The target is a ribosomal protein eL8/eL30/eS12/Gadd45 domain-containing protein from a Clostridiaceae bacterium.

Target sequence: MNRQTRTISKTPMPGADPLAVYRLLGLARRAGRVISGTEAVHKAIRQHQARLVILAEDAAERTIRQVQQAAENSHVPVAVFGDKQQIGHWTGTMNRAVIAVVDTHFALRLQELAGQVAAVRQEA

Starting nanobody, numbered sequentially along the chain: QVQLVESGGGSVQAGGSLRLSCAASGSISSIQMVGWFRQAPGKEREGVAALNLLFDVTYYADSVKGRFTVSLDNAKNTVYLQMNSLKPEDTALYYCAASSLASVRPSIERLYDYWGQGTQVTVSA

This is the structural model for those sequences.
């Protein structure tokens, strides 16, 4: 964990809406840096390819726990964001509860954008 | 294999302050979110505040905004809840909880895997 004491909130920035996250996810998908589906994501975690896992907010609890346990064991961060319909749409599939981002640069940028969305929601 | 121990609860008059502590031990390197929840008698447990370590943001329930502050001391692996301007309505059993998930909605109780035993806060009029 970080050594700093924190009491932080982020100021909203241009592009902080959920659409910015989904658009970047779409770019990552077109670049071949997204793996989707529970079994494929488990494999990507176990093989140390996954850099960030995104779980839909409406994912079933069993799916959440299975993915969470795998990611914990391999120290892969798991973000809970969006819904199955939107994640599927922006990654070129039908409803999708879980995806993995397999590229560090996309993963870090997605985390930054999701954090900006979370900060705006706290203030609204 | 994470253990959470709350402390700092007690009795205080309305308008007073208390500082709750949540000391974490065990396999804590994977924790991405720490939340404070409370349950008053006869009510459902509700999320009060959270620290999201992945997104680097805090969350506060509307009922406590401006009065409560969550913070982290990494050196002690301890999360604090500073509670100021306390009201009788804040009387509850306060729980610390932790998750290896990082949600944009950190008040969702089912996302938390590890829970402390709770510490009682009583605010008298």
């Amino acid at each position: 964990m970080n050594r700093q004491t924190r009491t932080i909130s982020k100021t909203p920035m241009p592009g902080a809406d959920p659409l910015a996250v989904y658009r970047l996810l779409g770019l990552a998908r077109r670049a071949g840096r997204v793996i989707s589906g529970t079994e494929a994501v488990h494999k990507a975690i176990r093989q140390h390819q996954a850099r960030l896992v995104i779980l839909a907010e409406d994912a079933a609890e069993r799916t959440i726990r299975q993915v969470q346990q795998a990611a914990e064991n391999s120290h892969v961060p798991v973000a809970v964001f969006g819904d199955k319909q939107q994640i599927g749409h922006w990654t070129g599939t039908m409803n999708r509860a879980v995806i993995a981002v397999v590229d560090t640069h996309f993963a870090l940028r997605l985390q930054e954008l999701a954090g900006q969305v979370a900060a705006v929601r706290q203030e609204a | 294999q994470v253990q959470l121990v709350e402390s700092g609860g007690g009795s205080v008059q309305a308008g007073g302050s208390l500082r709750l502590s949540c000391a974490a031990s065990g396999s804590i390197s994977s924790i991405q979110m720490v939340g404070w929840f409370r349950q008053a008698p006869g009510k459902e447990r509700e999320g009060v505040a959270a620290l999201n370590l992945l997104f680097d943001v805090t969350y506060y329930a509307d009922s406590v905004k401006g009065r409560f502050t969550v913070s982290l001391d990494n050196a002690k692996n301890t999360v604090y809840l500073q509670m100021n301007s306390l009201k009788p309505e804040d009387t509850a059993l306060y729980y610390c909880a932790a998750s290896s998930l990082a949600s944009v909605r950190p008040s969702i109780e089912r996302l938390y895997d590890y829970w402390g035993q709770g510490t009682q806060v009583t605010v008298s009029a």

All structures and effects of sequence changes described here are computed predictions rather than measurements.

## Variant 1: D56E and S100K

With D56E in CDR2 and S100K in CDR3, the binder's predicted grip is looser, so the parent sequence stays. S100 hydrogen bonds to the target's Q68 and E72, and lysine trades those bonds for a salt bridge with E72. E56 only grazes the target. The trade may be a poor one, though either replacement could be responsible.

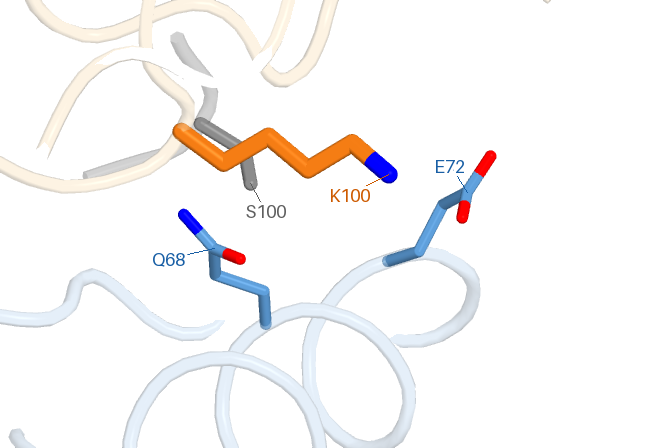
S100K, with the old side chain in gray, the new one in orange and target residues Q68 and E72 in blue. Dashes in these pictures mark polar contacts in a single prediction; the text goes by what most predictions agree on, which may be fewer bonds.

## Variant 2: F55R

With F55R in CDR2, the nanobody is expected to bind far worse, and the replacement is dropped. F55 rests against the target's A79, Q111, A114 and G115, while the arginine variant cannot be placed reliably. This largely nonpolar patch probably suits a flat ring much better than a charge.

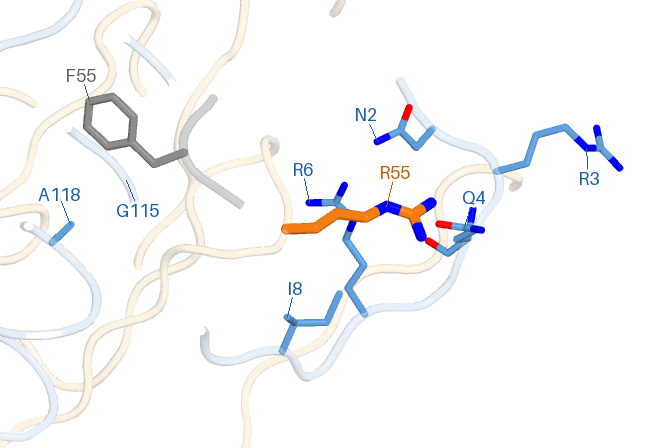
F55R, overlaid on the parent's pose, with target residues N2, R3, Q4, R6, I8, G115 and A118.

## Variant 3: Y59F

The Y59F variant keeps about the same predicted affinity and is not adopted. Either ring at this CDR2 position lies against the target's Q122, suggesting that the tyrosine hydroxyl adds little.

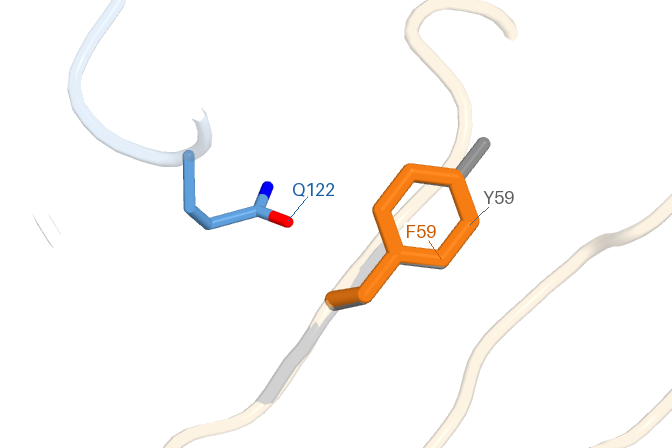
Y59F beside target residue Q122.

## Variant 4: L54F

In the presence of L54F, modelled binding appears enhanced, and this becomes the parent sequence. The CDR2 leucine touches the target's P77 and Q111. Phenylalanine keeps both, reaches target L52 and adds a hydrogen bond from its backbone to Q111. In this version of the binder, the ring may cover the patch more fully.

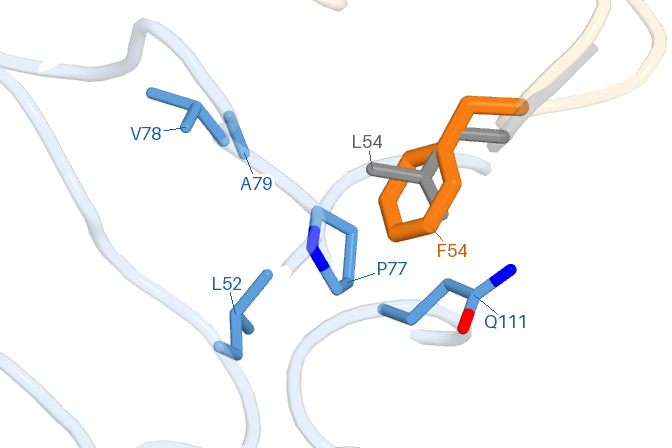
L54F with target residues L52, P77, V78, A79 and Q111.

## Variant 5: L101V and P106D

Together, L101V and P106D in CDR3 are predicted to be strongly affinity-reducing, and neither is kept. L101 sits against the target's Q68, V78 and V80, but the shorter valine misses V80. D106 merely brushes target Q122, where proline had no steady contact. Lost nonpolar packing is a plausible cause, as is a loop loosened by removing proline.

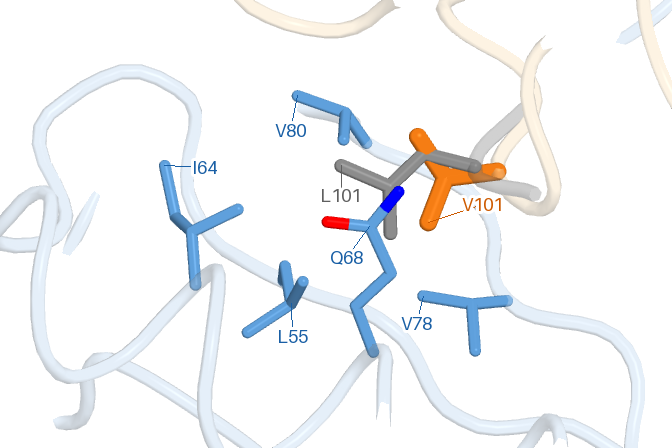
L101V with target residues L55, I64, Q68, V78 and V80.

## Variant 6: L101R

The L101R variant's computed grip is far looser, so leucine stays. Arginine retains leucine's partners, reaches the target's L55 and I64, and hydrogen bonds to Q68. These surroundings are mostly hydrophobic, however, and burying a charge probably costs more than the added contacts return.

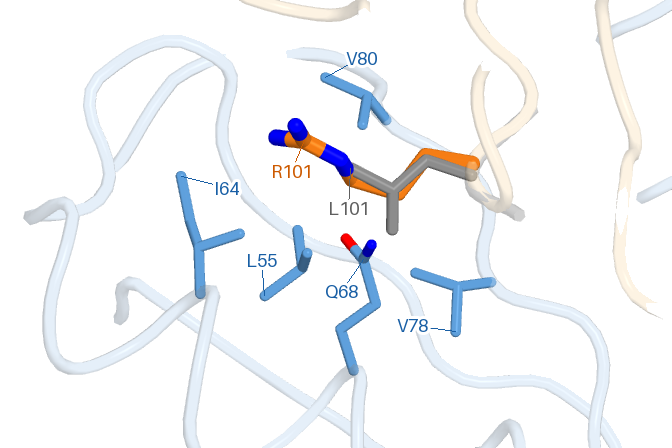
L101R with target residues L55, I64, Q68, V78 and V80.

## Variant 7: S99A

With S99A in CDR3, the nanobody is predicted to bind far worse, and the parent sequence stands. Serine and alanine both just skim the target's Q68. Elsewhere, binder R110 loses a salt bridge to target E61, while binder S30 gains a hydrogen bond to target E72. The contacts do not readily explain so large a drop.

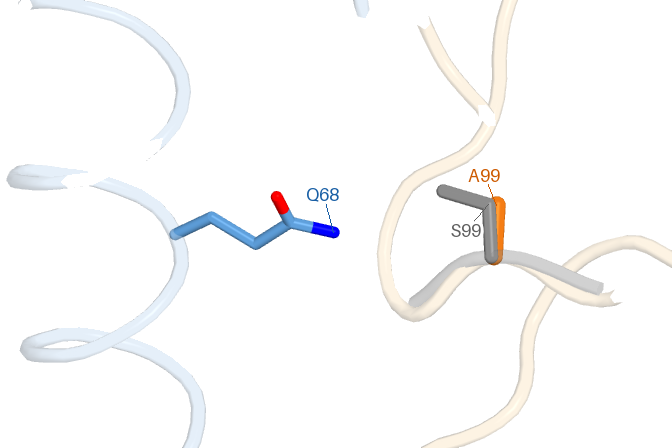
S99A beside target residue Q68.

## Variant 8: S99T and L111F

The variant carrying S99T and L111F gains predicted affinity, and both CDR3 replacements enter the parent sequence. Threonine turns a glancing contact with the target's Q68 into a hydrogen bond. F111 keeps leucine's contact with target V80 and extends to E57 and I64. The new bond, the broader packing or both could account for the gain.

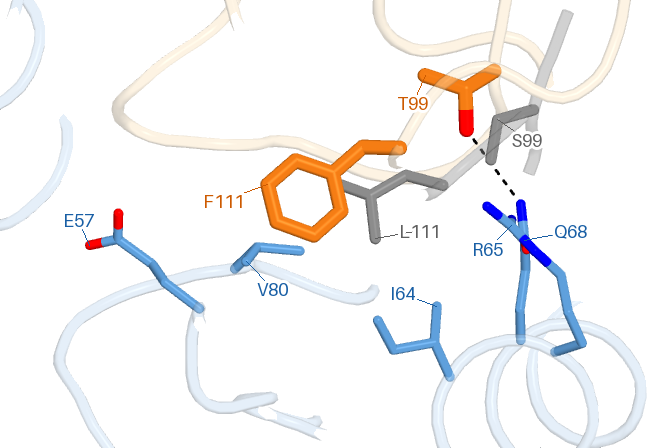
S99T and L111F with target residues E57, I64, R65, Q68 and V80.

## Variant 9: D56L and Y59H

With D56L and Y59H in CDR2, modelled binding appears greatly diminished, and the pair is discarded. D56 lightly touches the target's I8 and K10, whereas leucine finds no lasting partner. H59 rests on target A119 instead of Q122, and binder R110 loses its salt bridge to target E61. Leaving a hydrophobic leucine exposed may be costly, but the two effects are not separated here.

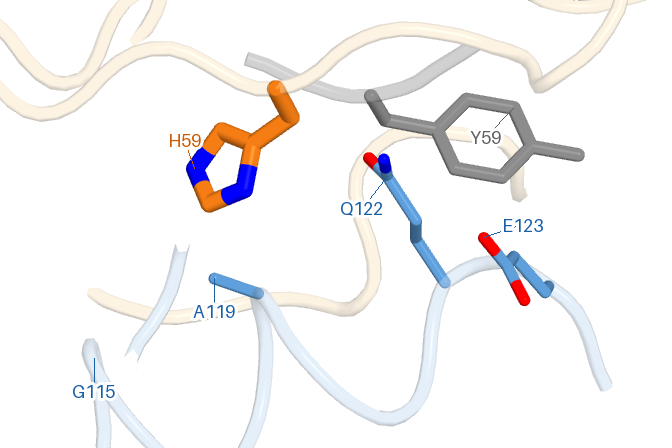
Y59H with target residues G115, A119, Q122 and E123.

## Variant 10: I31L and Y59H

Combining I31L in CDR1 with Y59H is roughly affinity-neutral in the prediction, leaving the parent sequence unchanged. Position 31 makes no steady target contact with either side chain. H59 now leans on the target's A118 and hydrogen bonds to its backbone. Histidine can apparently be tolerated, which points toward D56L as the previous variant's problem.

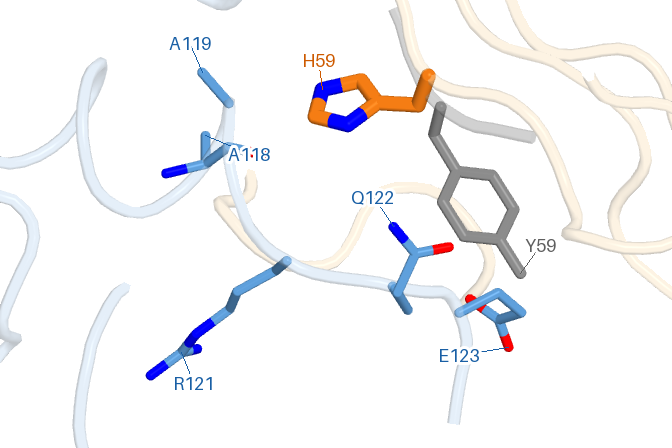
Y59H with target residues A118, A119, R121, Q122 and E123.

## Variant 11: Y59Q and R105Y

With Y59Q in CDR2 and R105Y in CDR3, the predicted grip is tighter, and both are carried forward. R105 forms a salt bridge with the target's E57 but sits near the like-charged R121. Tyrosine lies against target E57, V80, F81 and R121 and hydrogen bonds to the G82 backbone.

Q59 exchanges contact with target Q122 for packing against A118 and a hydrogen bond to its backbone. Reduced repulsion and wider packing plausibly help, but the binder's pose also shifts, and neither replacement can take sole credit.

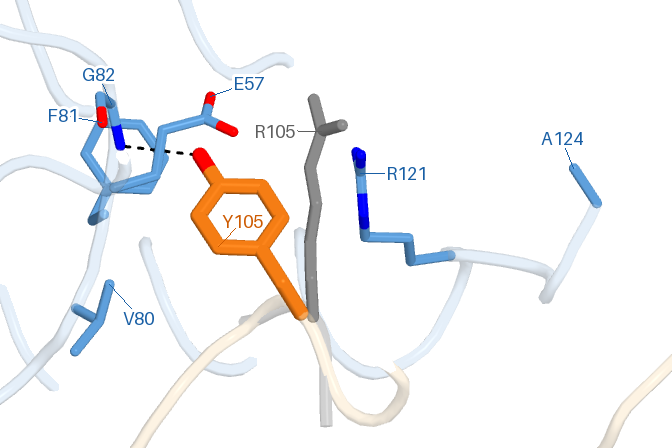
R105Y with target residues E57, V80, F81, G82, R121 and A124.

## Variant 12: F54L

With F54L restoring the original leucine, the nanobody is expected to bind about as well, and the parent sequence keeps F54. Contact with the target's L52 and the hydrogen bond to Q111 disappear, while packing against P77 and Q111 remains. The ring's earlier advantage seems to depend on the rest of the interface.

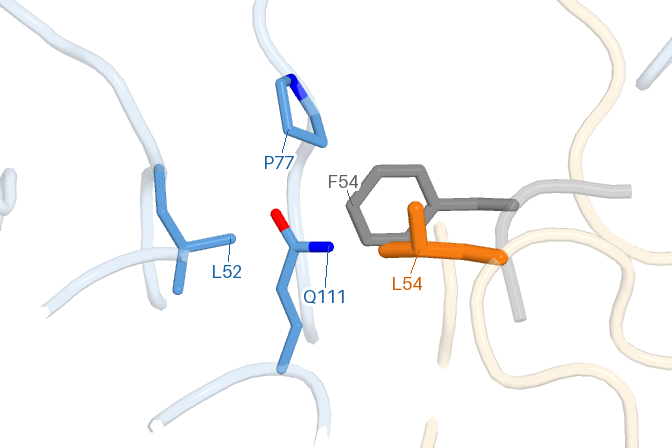
F54L with target residues L52, P77 and Q111.

## Variant 13: A102S

The A102S variant roughly keeps its computed affinity and is not taken forward. This CDR3 residue forms backbone-to-backbone hydrogen bonds with V78 and V80 on a target strand. Serine preserves them, probably explaining why the small side-chain change matters little.

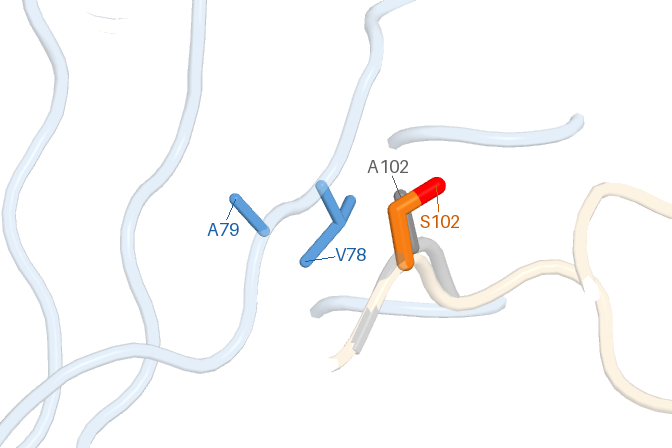
A102S with target residues V78 and A79.

## Variant 14: L101P and P106W

In the presence of L101P and P106W, predicted binding is sharply diminished, so both are dropped. P101 loses the target's V80, and W106 only grazes target R121, Q122 and E123, where proline rested on E123. Binder T99 and S100 also lose hydrogen bonds to target Q68 and E72, respectively. Proline at 101 may distort this stretch of CDR3, though tryptophan could contribute.

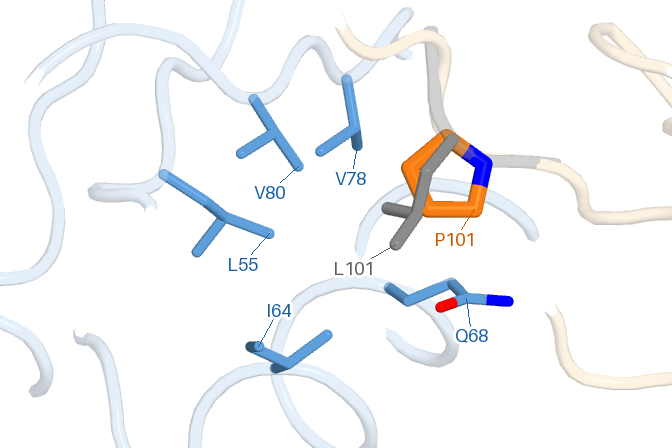
L101P with target residues L55, I64, Q68, V78 and V80.

## Variant 15: T99S and Y105M

T99S with Y105M is modelled as an affinity-reducing change, and the parent sequence holds. Serine gives up the hydrogen bond to the target's Q68. Methionine still touches target E57 and R121 but loses V80, F81 and the bond to G82. Either loss could matter.

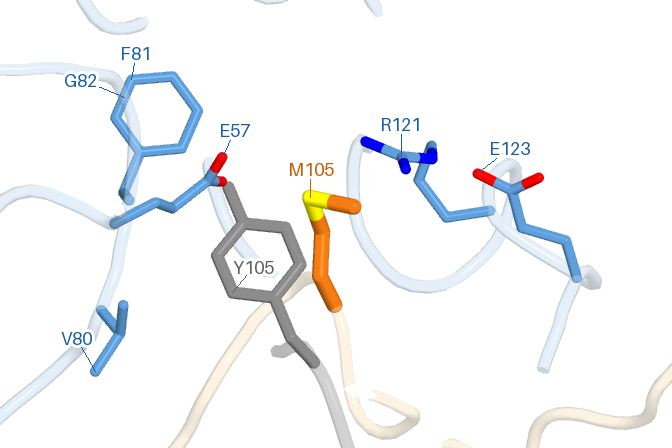
Y105M with target residues E57, V80, F81, G82, R121 and E123.

## Variant 16: R110H

The R110H variant's predicted grip is essentially no tighter or looser, and arginine stays. In CDR3, R110 hydrogen bonds to the backbone of target E57 and A59 and forms a salt bridge with E61. Histidine only brushes target I64. Those polar bonds may do little more than repay the cost of shedding water.

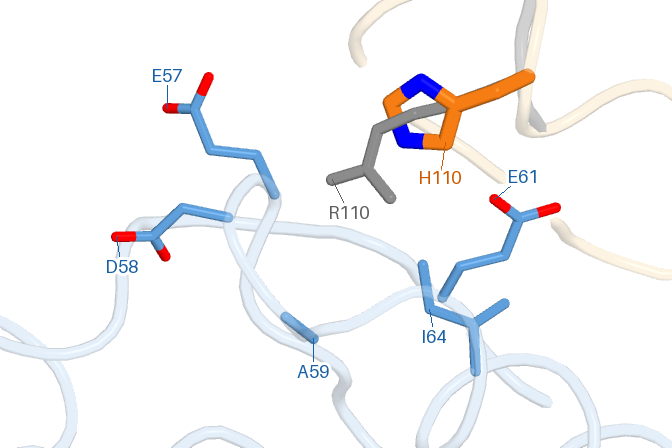
R110H with target residues E57, D58, A59, E61 and I64.

## What this target wants from a binder

The best design carries L54F, Y59Q, S99T, R105Y and L111F. It is predicted to bind far better than the starting nanobody, with a confidently modelled interface.

Final sequence: QVQLVESGGGSVQAGGSLRLSCAASGSISSIQMVGWFRQAPGKEREGVAALNLFFDVTQYADSVKGRFTVSLDNAKNTVYLQMNSLKPEDTALYYCAATSLASVYPSIERFYDYWGQGTQVTVSA

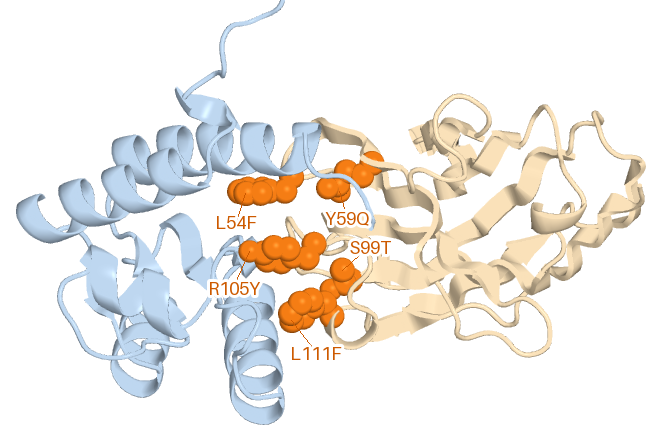
The final complex, with the target in pale blue, the binder in pale orange and side chains that differ from the start as orange spheres.

The predictions favor a CDR3 that pairs its backbone, at A102 and V104, with the target's V78–V80 strand and surrounds it with nonpolar packing. Leucine is the preferred residue among those tried at binder position 101. Aromatic rings at 105 and 111 and small hydroxyl side chains at 99 and 100, facing target Q68 and E72, also look favorable, although most of that evidence comes from paired replacements.

In CDR2, the predictions favor phenylalanine at 55 against the target helix and a hydrophobic residue at 54. Binder positions 59, 102 and 110 tolerate some change. The clearest things to avoid are arginine at 55 or 101 and alanine at 99. Valine or proline at 101 and leucine at 56 are also suspect, though none is tested alone.